# Changes to a nanobody against a STAS/SEC14 domain-containing protein

The target was a STAS/SEC14 domain-containing protein, with the sequence: MNLNPPHNLPSNFKLEKVLETNIGIIYFYGNIVVVEAKEGTTVSHKSGFSTLLQGLAYLGTKPWVYIAHRVQSYSVKPTDYKYLNKVTTLKAMVVVAYSDIARSNAELESKFCKKPFAVFDDLTLAAIWGKQFIK

The starting nanobody, numbered sequentially along its chain, was: QVQLVEYGGGSVQAGGYLRLSCVASGSTSSILAIGWYRQAPGKERELVASIDHEGGTDYADSVKGRFTISRDNAKNTVYLQMNSLKPEDTAVYYCAALSLNDTLTLYWGQGTQVTVSS

The two are predicted to dock like this:
Amino acid sequence: MNLNPPHNLPSNFKLEKVLETNIGIIYFYGNIVVVEAKEGTTVSHKSGFSTLLQGLAYLGTKPWVYIAHRVQSYSVKPTDYKYLNKVTTLKAMVVVAYSDIARSNAELESKFCKKPFAVFDDLTLAAIWGKQFIK
Amino acid sequence: QVQLVEYGGGSVQAGGYLRLSCVASGSTSSILAIGWYRQAPGKERELVASIDHEGGTDYADSVKGRFTISRDNAKNTVYLQMNSLKPEDTAVYYCAALSLNDTLTLYWGQGTQVTVSS
């Protein structure tokens, strides 16, 4: 299956799957999972269980990295990190944020995440950083 | 841990109907969502419908208006009512449960065959 990647990532990050979900679009660059939520969406357990079920069904037992690519303005409920913290195959979380406000929000969220957590303003740097946790 | 068994598969003519059951056992109170997947020969497994522990539902576009997912908590059973069946609905149907105990884990049933003839 030929997929046209929407991101300017290095060629060693091959887009293998795209899921369109109620909360947004999930791009699978192998085990590097880029999530782009819809503008105005509150990402929470109530809006996310179907999406999480689909993502875990695709990934199986493979270790993976979650990149929250925040190109749109949306809300995240920090207490819902308790679900992600319980996913043993999830090895790291990365937020890509492009404003000072978005970076501050991500720093607050990091306090609720028990996985290795980083914030970048560049998707390529985020992917490279995350990849070290699944090799 | 959670175990899932699917029932209700079989052969029907196009335009017919079937009702699938997914019976859960084990740590059923830890189940957050159950989904029905299907896999036709040579194709990837795809989500058909899901229902979460609060009753929220989601459907694939290809089945909206024809399939209905529902839950009977007293029987630890999730149903998929399949109406207006088409030959392209032919597949093995699996249920999957997203469960939270010490970890968040996805459990799978063994599958049940649905065959729709024209």

None of these binders was made or tested; all structures and binding effects are predictions.

## Leu32→Tyr and Asp58→Gln

The starting nanobody served as the first working design. Its Leu32, in CDR1, rested against target Phe49 and Tyr83, while Asp58, in CDR2, touched and hydrogen-bonded to target Ser50. Predicted binding strength for the Leu32→Tyr, Asp58→Gln mutant was far lower than for the working design. No reliable bound structure emerged, so the effects of the bulkier ring and the lost charge could not be separated.

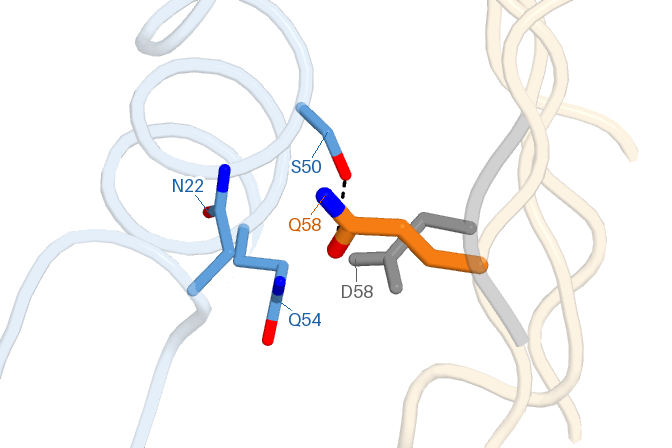
Asp58→Gln, with the old side chain in gray, the new one in orange, and target Asn22, Ser50 and Gln54 in blue. The close-ups each come from a single predicted structure, whose polar contacts are dashed; some don't hold up in repeat predictions, and the text doesn't count them.

## Leu104→Phe and Leu106→Tyr

In CDR3, Leu104 lay against target Leu52, Lys86 and Val87 and shared a backbone hydrogen bond with Lys86. Binder Leu106 covered target Leu56 and Ala57. The mutant with Leu104→Phe and Leu106→Tyr was predicted to be strongly affinity-lowering. It could not be placed on the target with confidence. At least one aromatic ring may have been too large for the space a leucine had filled.

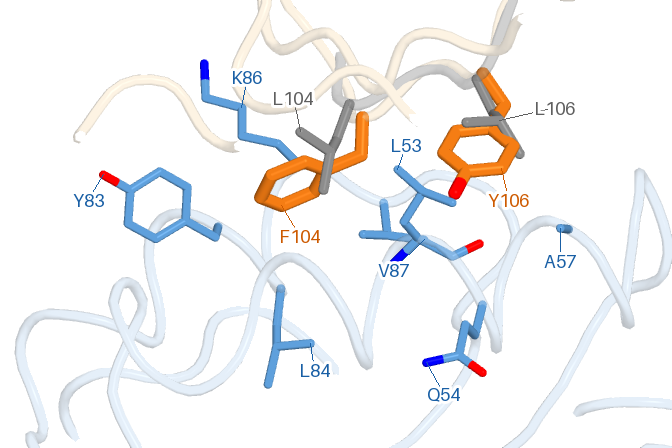
Leu104→Phe and Leu106→Tyr laid onto the earlier design's pose, with target residues including Leu53, Ala57, Lys86 and Val87.

## Ile34→Met and His53→Ser

Ile34 in CDR1 only grazed target Leu53, and His53 in CDR2 leaned on target Phe49. Carrying Ile34→Met and His53→Ser, the binder was predicted to bind better than the working design, and both changes were kept.

Met34 still only grazed target Leu53, and binder Ser53 had no lasting contact. Elsewhere, binder Ala33 gained contact with target Phe49, binder Glu54 settled against target Lys46, and binder Ser50 hydrogen-bonded to target Ser50. Binder Leu32 left target Tyr83, and the hydrogen bonds from binder Tyr37 to the target Leu53 backbone and from binder Asp58 to target Ser50 disappeared. The gain may have come from this reseating, though neither change could be credited alone.

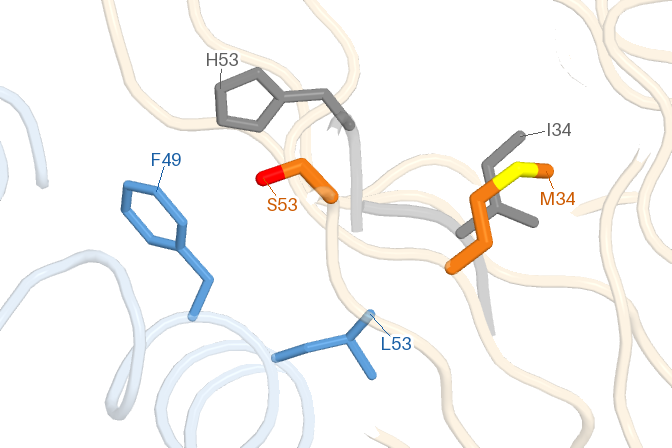
His53→Ser and Ile34→Met, with target Phe49 and Leu53.

## Leu32→Val and Leu104→Glu

Binder Leu32 now touched target Phe49, while Leu104 met target Tyr83 and Val87 and kept its backbone bond to Lys86. After Leu32→Val and Leu104→Glu, computed affinity was reduced relative to the working design.

Val32 still reached target Phe49, but Glu104 held no steady contact. Binder Tyr37, Leu98 and Thr103 also lost target Leu53, Phe49 and Thr88, respectively, although Leu100 picked up Phe49. A carboxylate was probably ill-suited to the largely nonpolar site of binder residue 104, though the valine may have contributed.

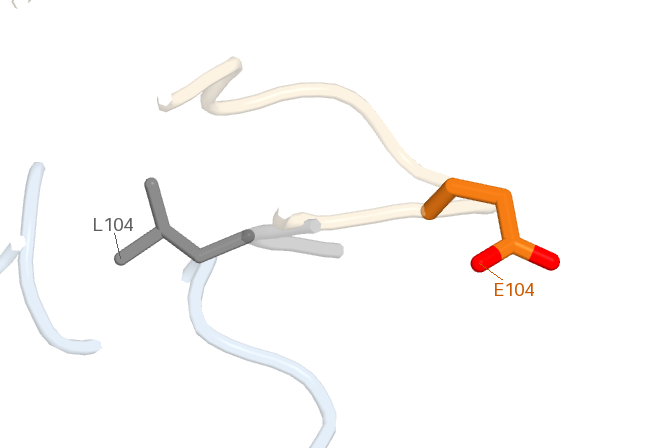
Leu104→Glu, with the old binder laid onto the new pose and no target residue close enough to draw.

## Ala33→Tyr

The methyl group of Ala33, in CDR1, sat against target Phe49 and Leu53. The Ala33→Tyr change was predicted to compromise affinity severely compared with the working design. The mutant had no dependable pose. Because this change came alone, it suggested that the loop approached the target helix too closely to admit a large ring here.

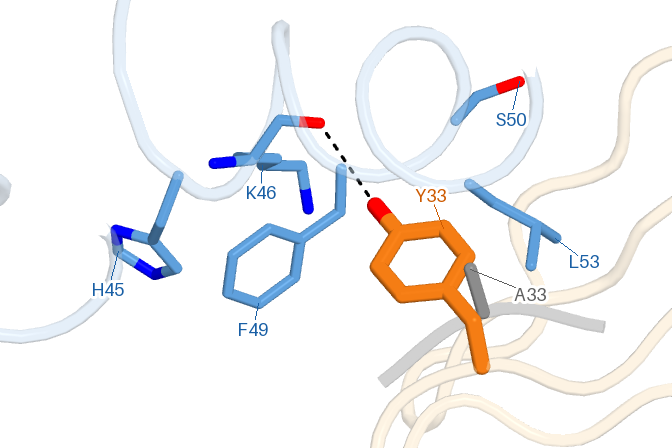
Ala33→Tyr, with target His45, Lys46, Phe49, Ser50 and Leu53.

## Ser50→Tyr and Asp102→Thr

Binder Ser50, in CDR2, hydrogen-bonded to target Ser50, whereas Asp102, in CDR3, merely brushed target Lys86. With Ser50→Tyr and Asp102→Thr, the mutant was modelled as a much weaker binder than the working design. Its position on the target was uncertain. Tyrosine carries its hydroxyl much farther out than serine and may have spoiled a close polar contact, but the threonine could not be ruled out.

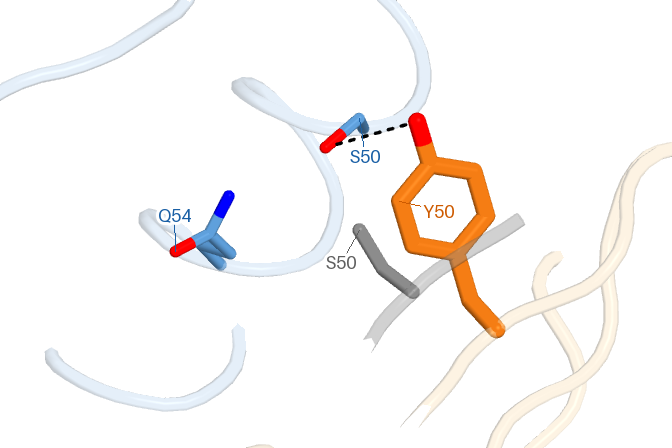
Binder Ser50→Tyr, with target Ser50 and Gln54.

## Leu32→Ile and Leu98→Arg

Leu98, in CDR3, nestled among target Phe49, Leu52 and Leu53, and binder Leu32 touched the same phenylalanine. Predicted binding strength with Leu32→Ile and Leu98→Arg fell far below that of the working design. No convincing complex was obtained. The cost of burying arginine's charge in a hydrophobic patch was a plausible cause, although that change was not examined alone.

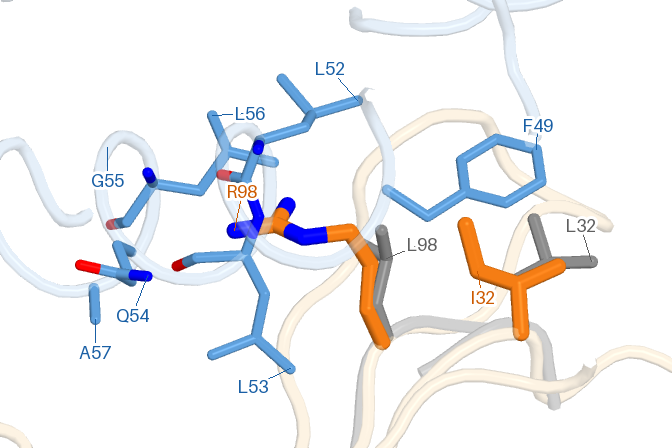
Leu98→Arg and Leu32→Ile laid onto the earlier design's pose, with target residues including Phe49, Leu52, Leu53 and Leu56.

## Leu100→Asp and Leu104→Tyr

Leu100, in CDR3, lay against target Tyr83 and Lys86. Binder Leu104 touched target Tyr83 and Val87 and bonded to the Lys86 backbone. The mutant combining Leu100→Asp and Leu104→Tyr was computed to be affinity-lowering relative to the working design.

Asp100 formed a salt bridge with target Lys86 but lost Tyr83. Tyr104 kept the backbone bond and spread across target Phe49, Leu52, Tyr83, Lys86 and Val87. These richer contacts did not explain the decline; perhaps the salt bridge failed to repay the loss of leucine's nonpolar packing.

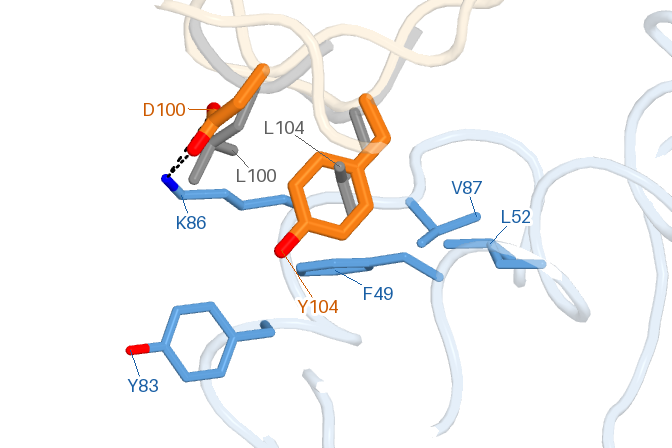
Leu104→Tyr and Leu100→Asp, with target Phe49, Leu52, Tyr83, Lys86 and Val87.

## Leu32→Lys and Leu100→Trp

Binder Leu32 covered target Phe49, and Leu100 contacted target Tyr83 and Lys86. Carrying Leu32→Lys and Leu100→Trp, the binder was expected to bind far worse than the working design. Its contacts could not be assigned reliably. A charge beside the phenylalanine, an oversized indole in CDR3, or both may have been responsible.

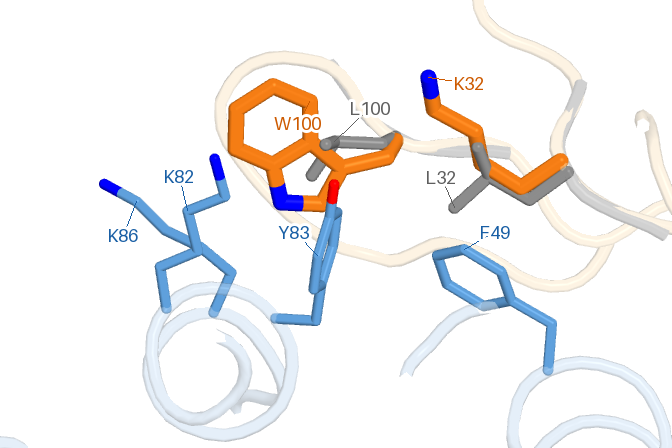
Leu100→Trp and Leu32→Lys, with target Phe49, Lys82, Tyr83 and Lys86.

## Leu32→His and Asp102→His

Binder Leu32 rested on target Phe49, while Asp102 scarcely reached target Lys86. After Leu32→His and Asp102→His, predicted affinity was greatly reduced from that of the working design. Both histidines kept the contacts of the residues they replaced, and binder Leu106 lost its hold on target Leu53. So small a structural difference did not account for so large a drop.

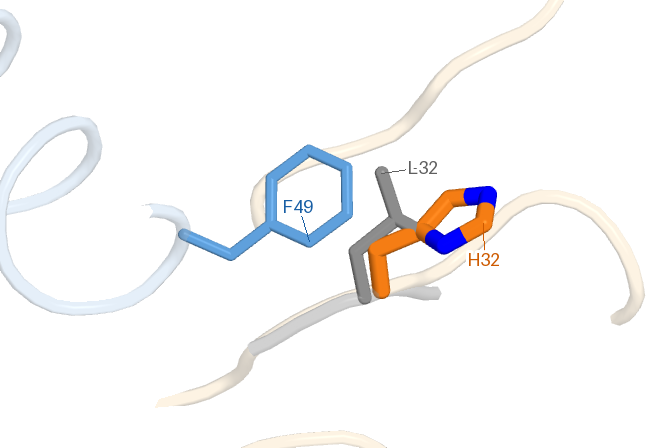
Leu32→His, with target Phe49.

## Ser50→Arg

The small side chain of binder Ser50 supplied a hydrogen bond to target Ser50. The Ser50→Arg change sharply compromised the working design's computed affinity. No trustworthy bound arrangement was found. Arginine and the earlier tyrosine can both form hydrogen bonds, so their size was the likelier shared problem.

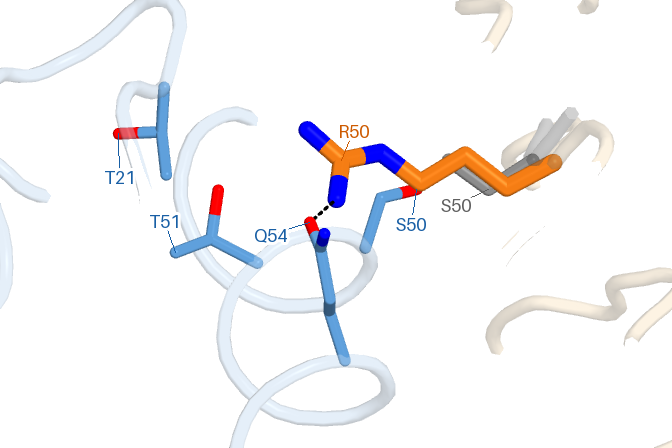
Binder Ser50→Arg, with target Thr21, Ser50, Thr51 and Gln54.

## Leu98→Phe and Thr103→Ser

Binder Leu98 fitted against target Phe49, Leu52 and Leu53, and Thr103, also in CDR3, touched target Thr88. As a variant of the working design, the Leu98→Phe, Thr103→Ser mutant was predicted to be a far weaker binder. Its pose was unresolved. Position 98 may have required leucine's shape as well as its hydrophobicity, although losing the threonine methyl group could also have mattered.

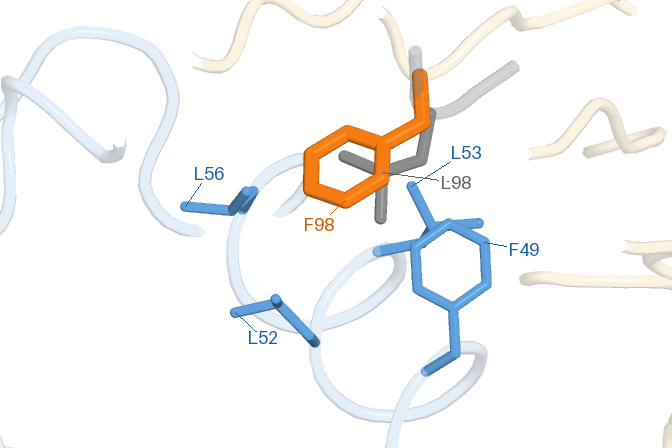
Leu98→Phe, with target Phe49, Leu52, Leu53 and Leu56.

## Leu32→Ala and Leu100→Trp

Binder Leu32 met target Phe49, and Leu100 lay along target Tyr83 and Lys86. Modelled binding strength with Leu32→Ala and Leu100→Trp was much lower than for the working design, and no well-defined complex resulted. Tryptophan had now fared badly with two different partners, which hinted at crowding, but both mutants had also given up Leu32.

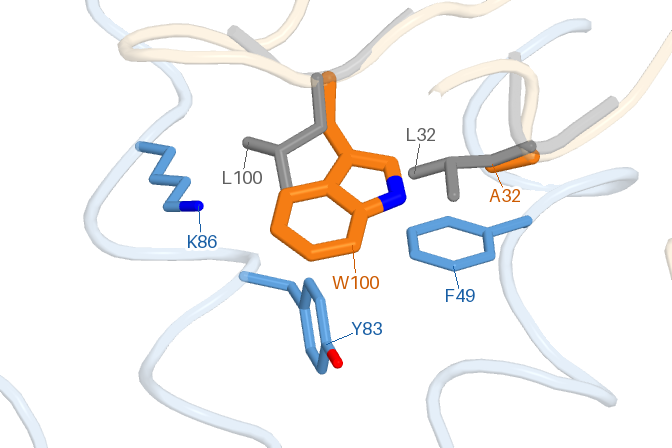
Leu100→Trp and Leu32→Ala, with target Phe49, Tyr83 and Lys86.

## Asp58→Glu

In the working design, Asp58 of CDR2 hydrogen-bonded to target Gln54. The Asp58→Glu mutant was predicted to be affinity-enhancing and became the new working design.

Glu58 kept the bond to target Gln54, added hydrogen bonds to target Ser50 and the backbone of Asn22, and lay against Asn22 as well. The extra methylene group apparently let the same negative charge reach far enough to link the target's helix with a neighboring loop.

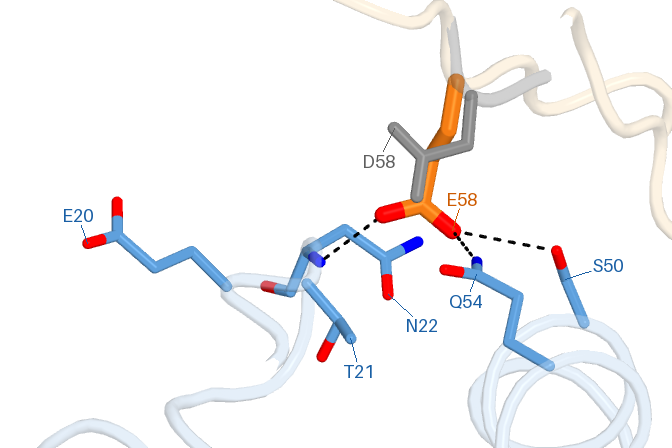
Asp58→Glu, with target Glu20, Thr21, Asn22, Ser50 and Gln54.

## Leu106→Ile

Leu106, in CDR3, lay across target Leu53, Leu56 and Ala57. Carrying Leu106→Ile, the binder was predicted to bind much worse than the working design.

Ile106 touched the same residues, but binder Tyr37 lost contact with target Leu53, and Glu58 lost its hydrogen bond to target Ser50. Isoleucine branches closer to the backbone than leucine, and that difference may have shifted the binder enough to loosen contacts elsewhere.

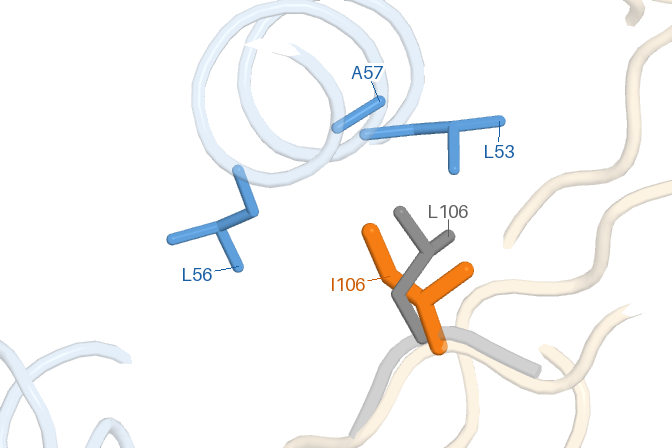
Leu106→Ile, with target Leu53, Leu56 and Ala57.

## Ala97→Leu and Leu106→Asp

Ala97, in CDR3, made only glancing contact with target Leu53, while binder Leu106 covered target Leu53, Leu56 and Ala57. After Ala97→Leu and Leu106→Asp, computed affinity was steeply reduced from that of the working design. The mutant could not be positioned reliably. A short, charged side chain probably matched this nonpolar surface poorly, and added bulk at position 97 may have compounded the problem.

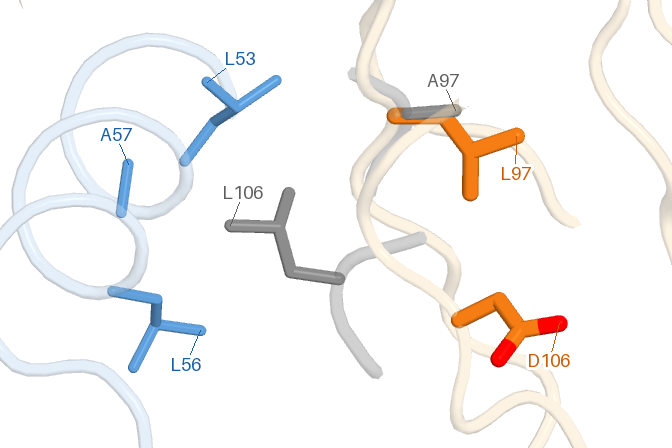
Leu106→Asp and Ala97→Leu laid onto the earlier design's pose, with target Leu53, Leu56 and Ala57.

## Thr103→Asp and Leu104→Ile

Binder Thr103 touched target Thr88. Leu104 by now contacted target Leu52, Tyr83, Lys86 and Val87, with its backbone bond to Lys86 intact. Together, Thr103→Asp and Leu104→Ile boosted predicted affinity over the working design, and both were carried forward.

The new residues had the same partners as the old, so the contacts did not explain the gain. Isoleucine may have favored the extended backbone suited to that hydrogen bond, or aspartate may have benefited from the nearby charge of target Lys86.

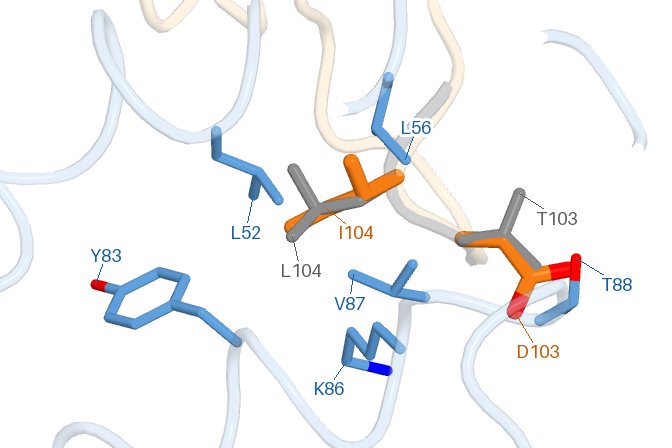
Leu104→Ile and Thr103→Asp, with target Leu52, Leu56, Tyr83, Lys86, Val87 and Thr88.

## Leu106→Gln

Binder Leu106 still sat over target Leu53, Leu56 and Ala57. As a variant of the working design, Leu106→Gln was computed to be a far weaker binder.

Gln106 touched target Leu56 and hydrogen-bonded to the Ala57 backbone, but no longer packed against Leu53 or Ala57. Binder Tyr37 also lost target Leu53. The new polar bond seemingly could not replace leucine's close nonpolar fit.

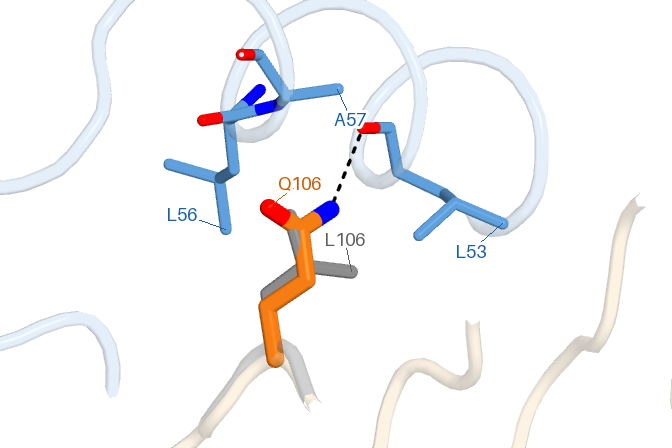
Leu106→Gln, with target Leu53, Leu56 and Ala57.

## Ile34→Met, His53→Ser, Asp58→Glu, Thr103→Asp and Leu104→Ile together

The best design carried these five changes. It was predicted to bind far better than the starting nanobody, and its interface was modelled with confidence.

Its sequence was: QVQLVEYGGGSVQAGGYLRLSCVASGSTSSILAMGWYRQAPGKERELVASIDSEGGTEYADSVKGRFTISRDNAKNTVYLQMNSLKPEDTAVYYCAALSLNDDITLYWGQGTQVTVSS

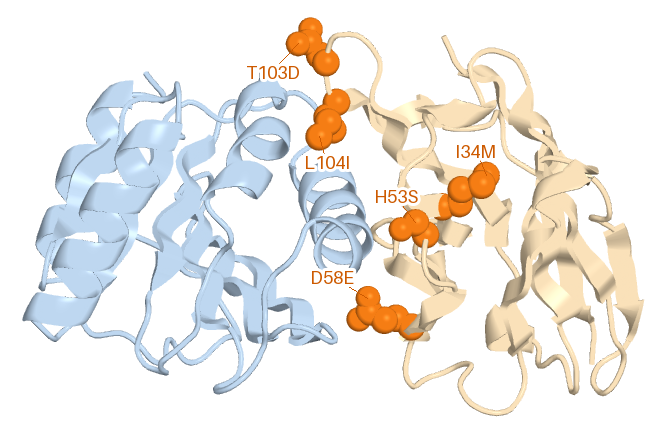
The whole final complex, with the target in pale blue, the binder in pale orange, and the side chains that differ from the start as orange spheres.

The predictions favored closely fitting aliphatic side chains over the target's helical patch of Phe49, Leu52, Leu53, Leu56 and Ala57. The binder supplied leucines at 32, 98 and 106 and a small alanine at 33, supported by framework Tyr37 and Trp108. Position 106 was especially exacting, since even isoleucine fared badly. Around target Tyr83, Lys86, Val87 and Thr88, the favored arrangement was binder Leu100 with the Asp103 and Ile104 pair, preserving the backbone bond from position 104 to target Lys86.

At the polar edge, the predictions favored a small serine at binder position 50 and a glutamate at 58, long enough to reach target Asn22, Ser50 and Gln54. Binder Glu44 kept a salt bridge with target Lys17, while Leu47 and Glu54 rested on target Gln54 and Lys46, respectively. Met34 and Ser53 were favored as a pair, probably through an indirect effect.

The clearest things to avoid, judging from single changes, were a large ring at binder position 33, a long charged side chain at 50, and altered branching or polarity at 106. Charged or aromatic replacements at 32, 98, 100 and 104 were also disfavored, though only double mutants supported this. A new salt bridge or hydrogen bond did not raise predicted affinity when it came at the expense of nonpolar packing.